Side-chain substitutions in a minibinder against a DUF968 domain-containing protein

The binder covers two main patches on its target, a DUF968 domain-containing protein. One is a helix end that runs into a loop and presents a leucine and a phenylalanine. The other is more polar, with a pair of asparagines near the end of one helix and a glutamate and a glutamine on the next.

Target sequence: MKKAEREHLSRVAALGCIVCRNLGFGETPAEIHHIRIGQGVAQRADNYSSIPLCHPHHRTGGHGVAVHAGKQTWENNFGTELELLEQVNNELGVSV

Starting binder, 86 residues: SSAEIVAIFIELVKIAIQMIAQMKTKKEVEKLHRAMGRIFRDLLENAGLSPEQQNEVYRAMRTMTKAKWKRIREIEAEEAASSGQQ

Predicted starting complex, target first:
């Protein structure tokens, strides 16, 4: 992984869980969730398609709470992965 | 009952959205959003909601969060216009 990609992921994680912040819960420590956009997306594109989620909203929170436990219900509850990625990019000051 | 509690919370969210539309500062908007988040967390923890009721209140908070961002963007645009026009 290139240095620029590592620095980007660090800034993403430093935002804290985007779902917790959007729910009004405040800052919660986050890990990186890579958004899968189509098949064959390059590894470098995957790192720039990342959002910060706490462990419950990422993996352990169950159906409708963790993205890996049911993405459609999760998106209905919290916003689409692409909407949240747009929010991350805006918060980091990443313009297109 | 938990259904009545959910209905009350949803009405509070509607009121909060109306208040957000009138707020003049980003600080006021964020303060209301955090206050509603605390109420919502208490509801999730203590009201015995079914999974479908939980999804309903999550979606209500999502709607409020969209209203917050919309209002914050409007406030920022007003500030930029003021600095450029007098």
């Amino acid at each position: 992984m290139k240095k620029a990609e590592r620095e980007h992921l660090s800034r993403v994680a430093a935002l804290g869980c985007i779902v917790c912040r959007n729910l009004g819960f405040g800052e919660t420590p986050a890990e990186i969730h890579h958004i899968r956009i189509g098949q064959g997306v390059a590894q470098r594109a995957d790192n720039y398609s990342s959002i910060p989620l706490c462990h419950p909203h990422h993996r352990t929170g169950g159906h409708g709470v963790a993205v890996h436990a049911g993405k459609q219900t999760w998106e209905n509850n919290f916003g689409t992965e692409l909407e949240l990625l747009e929010q991350v990019n805006n918060e980091l000051g990443v313009s297109v | 009952s938990s259904a009545e509690i959910v209905a009350i919370f949803i009405e509070l969210v509607k009121i909060a959205i109306q208040m957000i539309a009138q707020m003049k500062t980003k600080k006021e908007v964020e303060k209301l959003h955090r206050a509603m988040g605390r109420i919502f967390r208490d509801l999730l923890e203590n009201a015995g909601l079914s999974p479908e009721q939980q999804n309903e209140v999550y979606r209500a908070m999502r709607t409020m969060t969209k209203a917050k961002w919309k209002r914050i963007r409007e406030i920022e645009a007003e500030e930029a216009a003021s600095s450029g026009q007098q």

The binder's second helix lies against the first patch, target residues Asn22 to Phe25. Its third helix spans both patches, reaching target Asn76 to Gly79, Glu83 and Gln87. All structures and binding outcomes described here come from computation, with nothing measured.

1. The first variant has glutamine in place of Trp69, a third-helix residue of the binder that rests against target Gln87. It is predicted to bind far better than the starting design. Gln69 forms a hydrogen bond with Gln87, and binder Arg62 gains one to the backbone of target Glu75. A flexible polar side chain probably suits this polar spot better than a bulky ring system does. The substitution is carried forward.

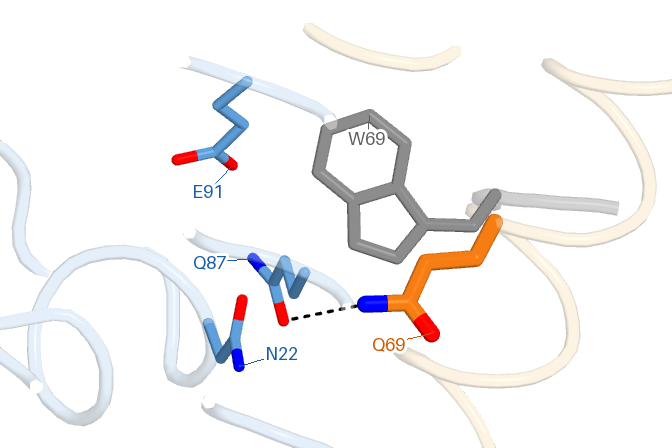
Glutamine (orange) in place of binder Trp69 (gray), with target Asn22, Gln87 and Glu91 in blue. These views use one predicted model apiece and draw its polar contacts as dashes; the text counts only contacts that most of the models share.

2. Next comes glutamate in place of Arg38, which sits on the binder's second helix and only grazes target Gly24. Predicted affinity is far lower than for the best design so far. Glutamate also just brushes Gly24, but binder Tyr58 loses target Val65, and binder Arg59 loses target Asn76 and Asn77. The charge reversal may disturb how the binder sits, though the local contacts do not show how.

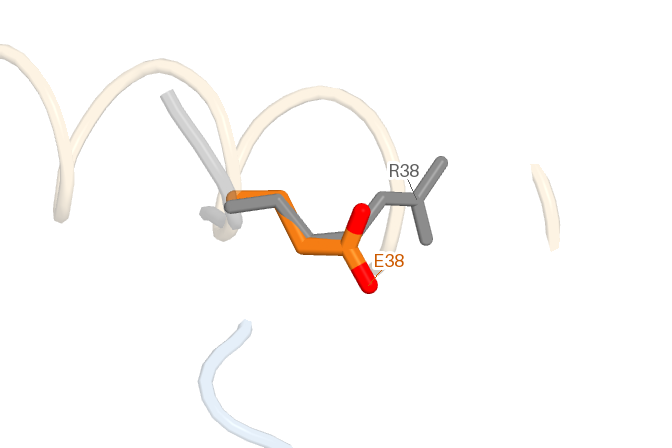
Glutamate in place of binder Arg38, with no target residue near enough to draw.

3. Binder Tyr58, on the third helix, touches both patches through target Leu23, Val65, Asn77 and Phe78. With lysine in place of Tyr58, the design underperforms in silico by a wide margin. The variant cannot be placed reliably on the target, so its contacts are unknown. A positive charge is plausibly costly among these mostly nonpolar neighbours.

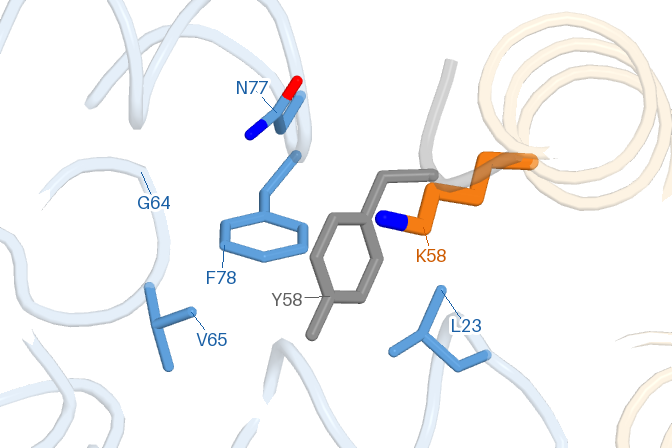
Lysine in place of binder Tyr58, with target Leu23, Val65, Asn77 and Phe78.

4. This variant puts lysine in place of Arg62 on the binder's third helix. The arginine hydrogen-bonds to the backbone of target Glu75 and Asn76, lies along Asn77, Phe78 and Gly79, and forms a salt bridge with Glu83. The substitution is predicted to be very harmful. No dependable pose emerges. Positive charge alone seems insufficient, perhaps because lysine lacks arginine's flat, polar end group.

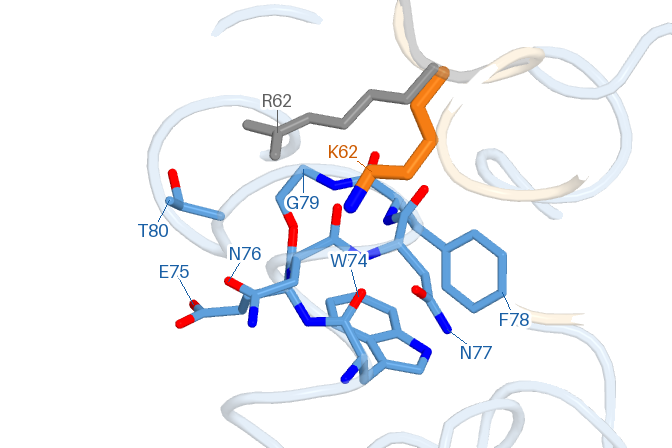
Lysine in place of binder Arg62, laid onto the earlier design's pose beside target Trp74 to Thr80.

5. On the same binder helix, Arg59 leans on target Asn76 and hydrogen-bonds to Asn77. With threonine in place of Arg59, the modelled interface deteriorates sharply. Threonine makes no lasting target contact, and binder Asn55, Tyr58 and Arg62 each lose an interaction. It is probably too short to reach the asparagines, and its branching near the backbone also tends to suit helices poorly.

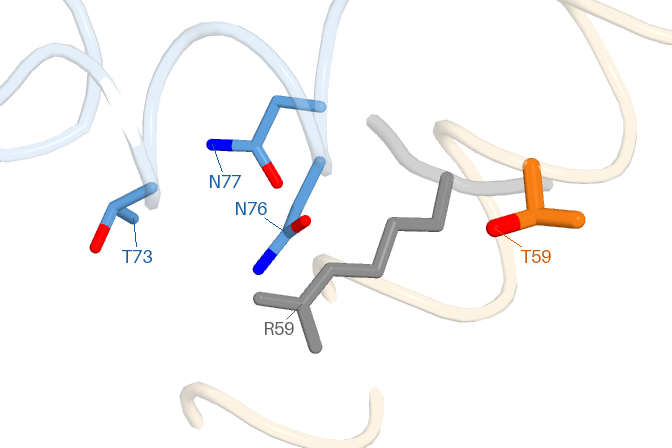
Threonine in place of binder Arg59, with target Thr73, Asn76 and Asn77.

6. Arginine in place of His33 changes a second-helix binder residue that sits against target Asn22 and hydrogen-bonds to its backbone. The variant is predicted to bind worse than the best design so far. Arg33 bonds to the backbone of target Arg21 instead, and binder Arg59 loses its hydrogen bond to target Asn77. The longer side chain may overshoot the site that histidine fits.

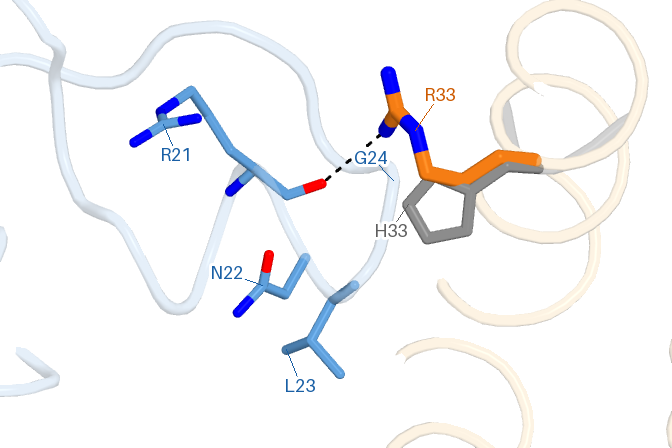
Arginine in place of binder His33, with target Arg21 to Gly24.

7. Further along the binder's second helix, Arg41 lies against target Phe25. Methionine in place of Arg41 gives a much lower predicted affinity. Methionine touches target Cys20, Phe25, Pro56 and His57, and the binder shifts. Its His33 moves from target Asn22 to Gly24 and Phe25, and its Asn55 loses a hydrogen bond to target Asn77. The new nonpolar contacts appear to come at the expense of the wider interface.

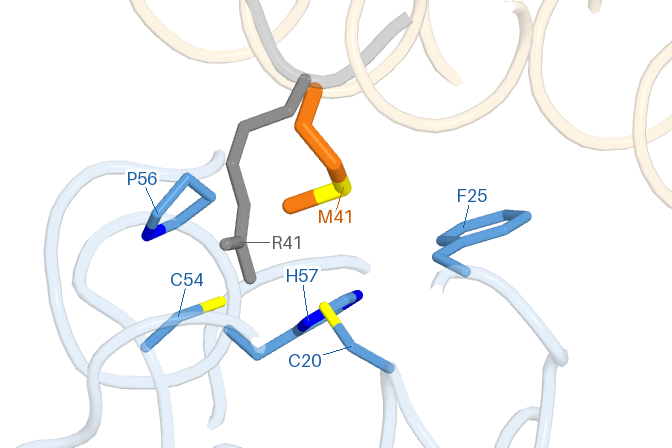
Methionine in place of binder Arg41, with the old binder laid onto the new pose near target Cys20, Phe25, Pro56 and His57.

8. Leucine in place of Arg41 offers a branched side chain where the binder's arginine meets target Phe25. This variant is predicted to bind far worse than the best design so far. Its position on the target is too uncertain to assign contacts. One possibility is that arginine's charged tip helps define the binder's orientation in a way that a hydrocarbon cannot.

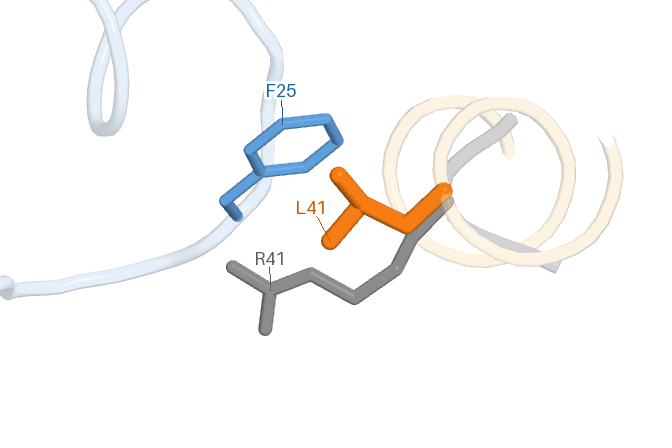
Leucine in place of binder Arg41, laid onto the earlier design's pose beside target Phe25.

9. Glutamate in place of Arg59 reverses the charge of a binder residue that contacts target Asn76 and Asn77. The design underperforms badly in silico. Glutamate finds no stable partner and the pose slips: binder His33 leaves target Asn22 for Gly24 and Phe25, while target Phe25 loses binder Arg41 and gains Met61. As with threonine, losing touch with the asparagine pair seems to unsettle other contacts.

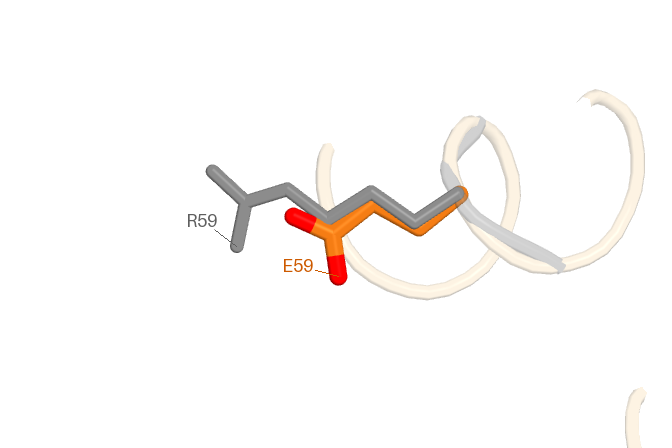
Glutamate in place of binder Arg59, with the old binder laid onto the new pose and no target residue within drawing range.

10. Here the binder has leucine in place of Arg62, whose partners are target Glu75 to Gly79 and Glu83. Predicted affinity is far lower. The model settles on no trustworthy arrangement of the two proteins. Leucine's side chain cannot form hydrogen bonds, which likely makes it a poor match for backbone oxygens and a nearby carboxylate.

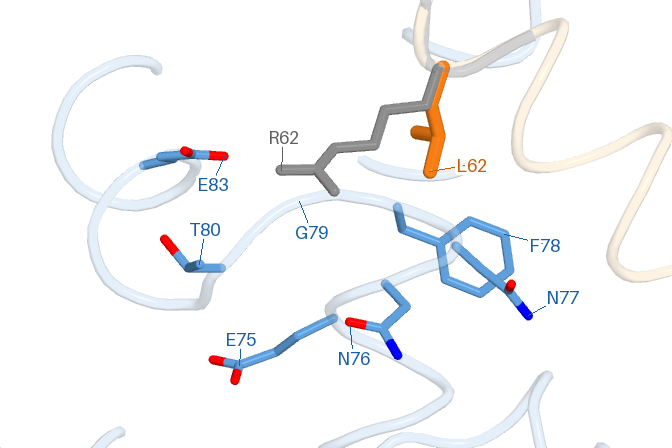
Leucine in place of binder Arg62, laid onto the earlier design's pose beside target Glu75 to Thr80 and Glu83.

11. Histidine in place of Arg62 brings a small ring to the same binder position, where arginine bonds to the target's backbone and Glu83. The substitution is predicted to be harmless, though it brings no clear gain and is not kept. Histidine simply rests on target Asn77 and Phe78, so the salt bridge and backbone bonds appear dispensable. Unlike lysine and leucine, histidine and arginine share a flat, polar group, which may be what this surface favors.

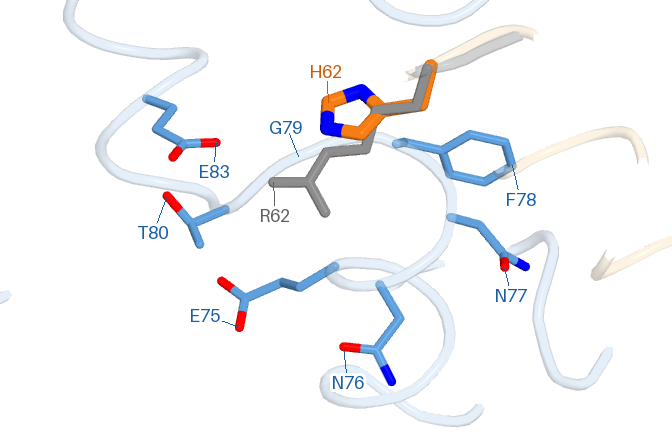
Histidine in place of binder Arg62, with target Glu75 to Thr80 and Glu83.

12. Binder Met64, on the third helix, has no consistent contact with the target. With phenylalanine in place of Met64, the variant outperforms the best design so far in silico. Phenylalanine has no regular target partner either, but binder His33 now touches target Gly24 and hydrogen-bonds to its backbone. The effect is presumably indirect, perhaps through packing between the binder's own helices. Phe64 is carried forward with Gln69.

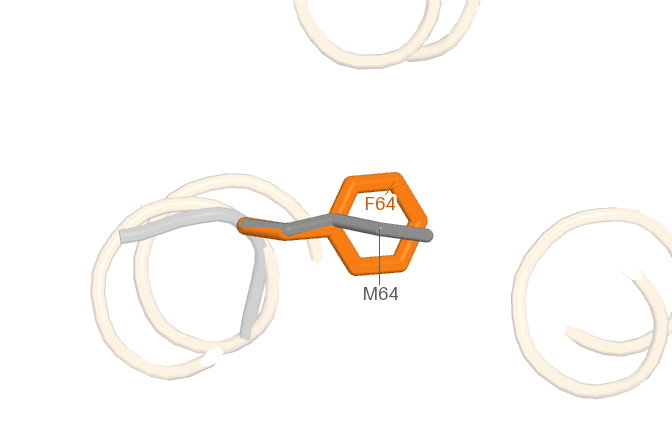
Phenylalanine in place of binder Met64, with no target residue close enough to show.

13. The next variant has leucine in place of Phe40, a second-helix binder residue that nestles against target Leu23 and Phe25. The modelled interface improves. Leucine touches the same two residues, so the contacts alone do not explain the gain, although a smaller hydrophobic side chain may fit them more comfortably. Leu40 joins Phe64 and Gln69 in the best design so far.

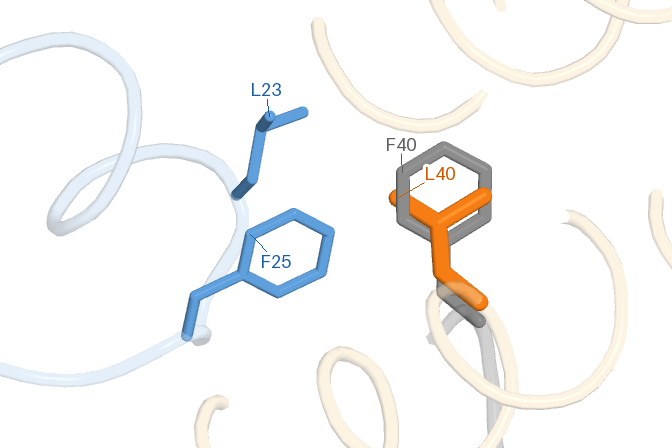
Leucine in place of binder Phe40, with target Leu23 and Phe25.

14. Leucine in place of Arg41 is now tried in this updated binder, where the arginine still lies on target Phe25. It is predicted to be very harmful. The binder adopts a different pose, with Leu41 against target Cys20, Phe25, Thr28 and Pro56. As with methionine, a hydrophobic side chain here seems to draw the binder toward a less favorable arrangement.

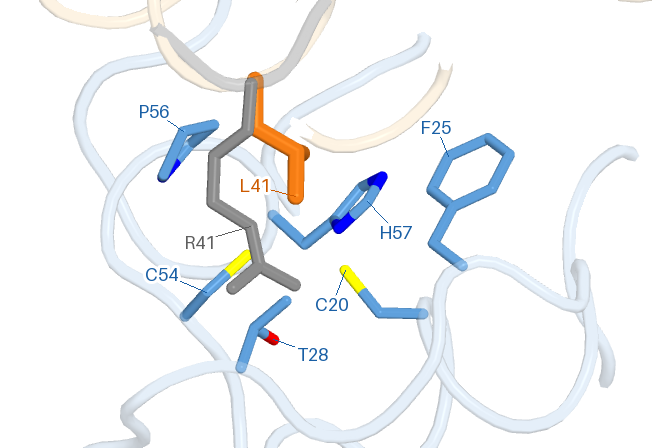
Leucine in place of binder Arg41, with the old binder laid onto the new pose near target Cys20, Phe25, Thr28 and Pro56.

15. Asparagine in place of Tyr58 shrinks a binder residue that now contacts target Leu23, Asn77 and Phe78. Predicted affinity is about the same, and tyrosine stays. Asparagine keeps Asn77 and Phe78 but loses Leu23, while binder Arg59 gains a contact with target Asn77. The ring thus appears optional in this design, suggesting that lysine's earlier problem is its charge or length.

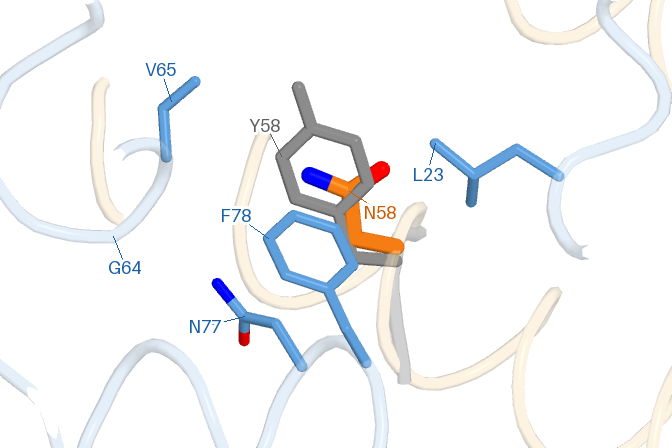
Asparagine in place of binder Tyr58, with target Leu23, Val65, Asn77 and Phe78.

16. Binder Arg73 lies late in the third helix and makes no sustained target contact. Serine in place of Arg73 leaves predicted binding essentially unchanged and is not carried forward. Serine does not engage the target either, which probably explains why size and charge matter so little here.

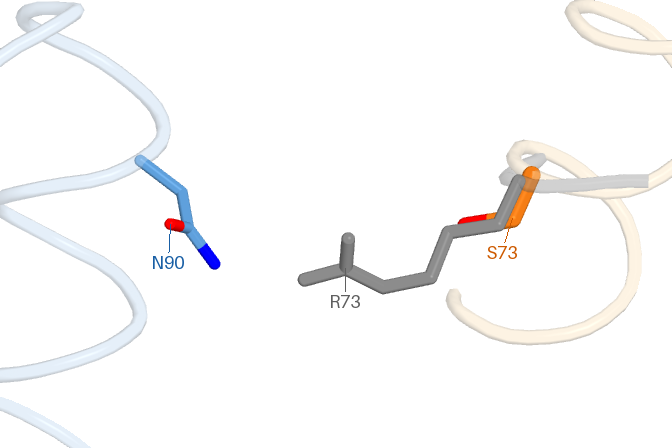
Serine in place of binder Arg73, with target Asn90.

17. This variant has arginine in place of Gln69, the binder's hydrogen-bond partner for target Gln87. In silico it performs on a par with the best design so far, which keeps its glutamine. Arginine lies against Gln87 without the hydrogen bond. The earlier gain at this position may therefore owe more to exchanging tryptophan for a flexible polar residue than to that particular bond.

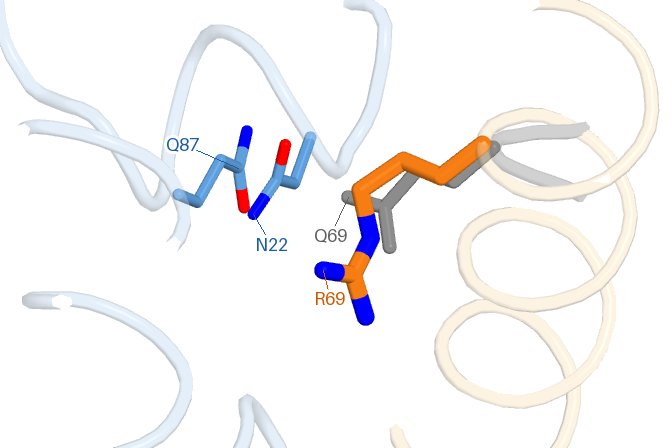
Arginine in place of binder Gln69, with target Asn22 and Gln87.

18. In the best design so far, binder Arg59 rests on target Asn76. With asparagine in place of Arg59, the variant is predicted to bind worse. Binder Asn59 and Asn55 both gain hydrogen bonds to the backbone of target Asn76. However, Asn55 no longer packs against target Asn77, and binder Arg62 loses its bond to target Glu75 and its contact with Gly79. The new bonds apparently do not repay those losses.

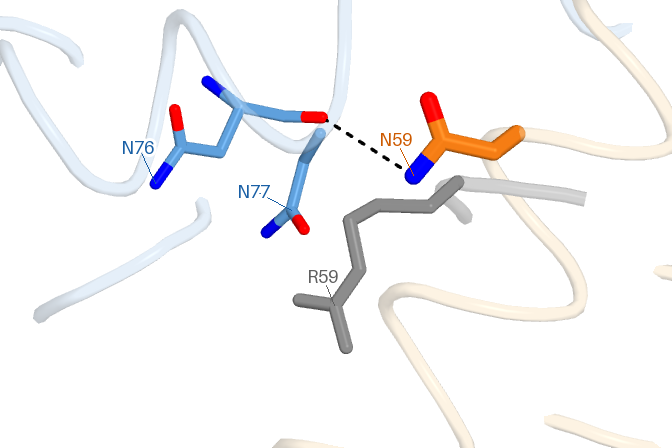
Asparagine in place of binder Arg59, with target Asn76 and Asn77.

19. Phenylalanine in place of Arg41 sets an aromatic ring at the binder position that meets target Phe25. The modelled interface deteriorates greatly. The binder docks differently, and Phe41 contacts target Thr28, Cys54 and Pro56 instead of Phe25. This again suggests that a hydrophobic residue here favors a competing site around Pro56.

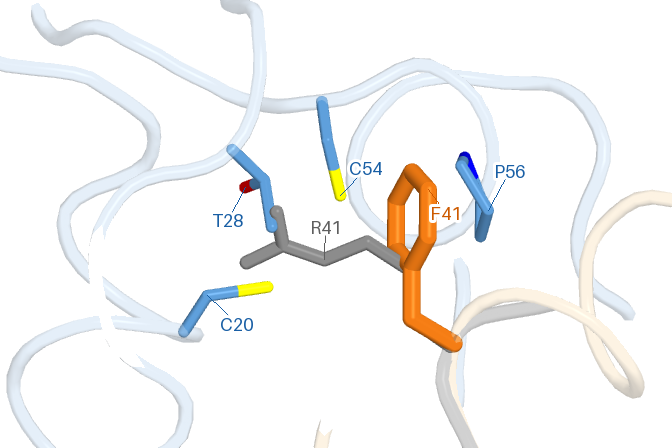
Phenylalanine in place of binder Arg41, with the old binder laid onto the new pose near target Cys20, Thr28, Cys54 and Pro56.

The best design overall is variant 13, with leucine in place of Phe40, phenylalanine in place of Met64 and glutamine in place of Trp69. It is predicted to bind far better than the start, and its interface is modelled with confidence.

Final sequence: SSAEIVAIFIELVKIAIQMIAQMKTKKEVEKLHRAMGRILRDLLENAGLSPEQQNEVYRAMRTFTKAKQKRIREIEAEEAASSGQQ

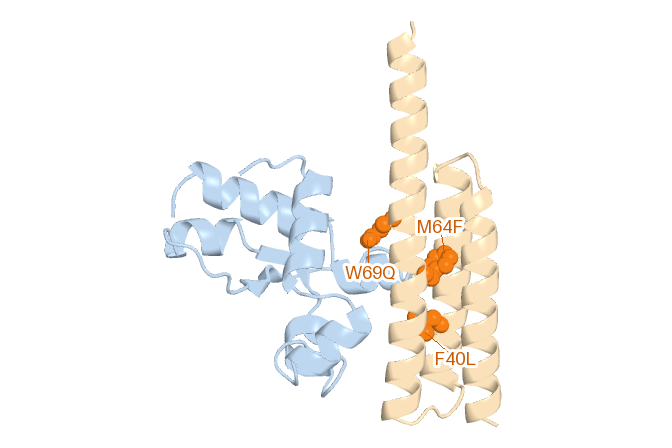
The whole final complex, with the target in pale blue, the binder in pale orange and the side chains that differ from the start as orange spheres.

At the target's first patch, the predictions favor hydrophobic packing with polar anchors alongside. Binder Leu40, preferred over phenylalanine, covers target Leu23 and Phe25, and binder Met61 also meets Leu23. Binder His33 and Thr65 hydrogen-bond to the backbone of target Asn22, and binder Arg41 is best left against target Phe25. Away from direct contact, phenylalanine is favored over methionine at binder position 64.

At the second patch, binder Asn55 bonds to target Asn77. The predictions favor arginine at binder position 59 to reach target Asn76, and an uncharged tyrosine or asparagine at 58 against target Asn77 and Phe78. They also favor the flat, polar group of arginine or histidine at binder position 62, and a flexible glutamine or arginine at 69 facing target Gln87.

In the binder, the predictions argue against hydrophobic residues at 41, glutamate at 38, shorter side chains at 59, lysine at 58 or 62, leucine at 62, arginine at 33 and tryptophan at 69. They favor keeping the binder seated across both patches over gaining local contacts that move it.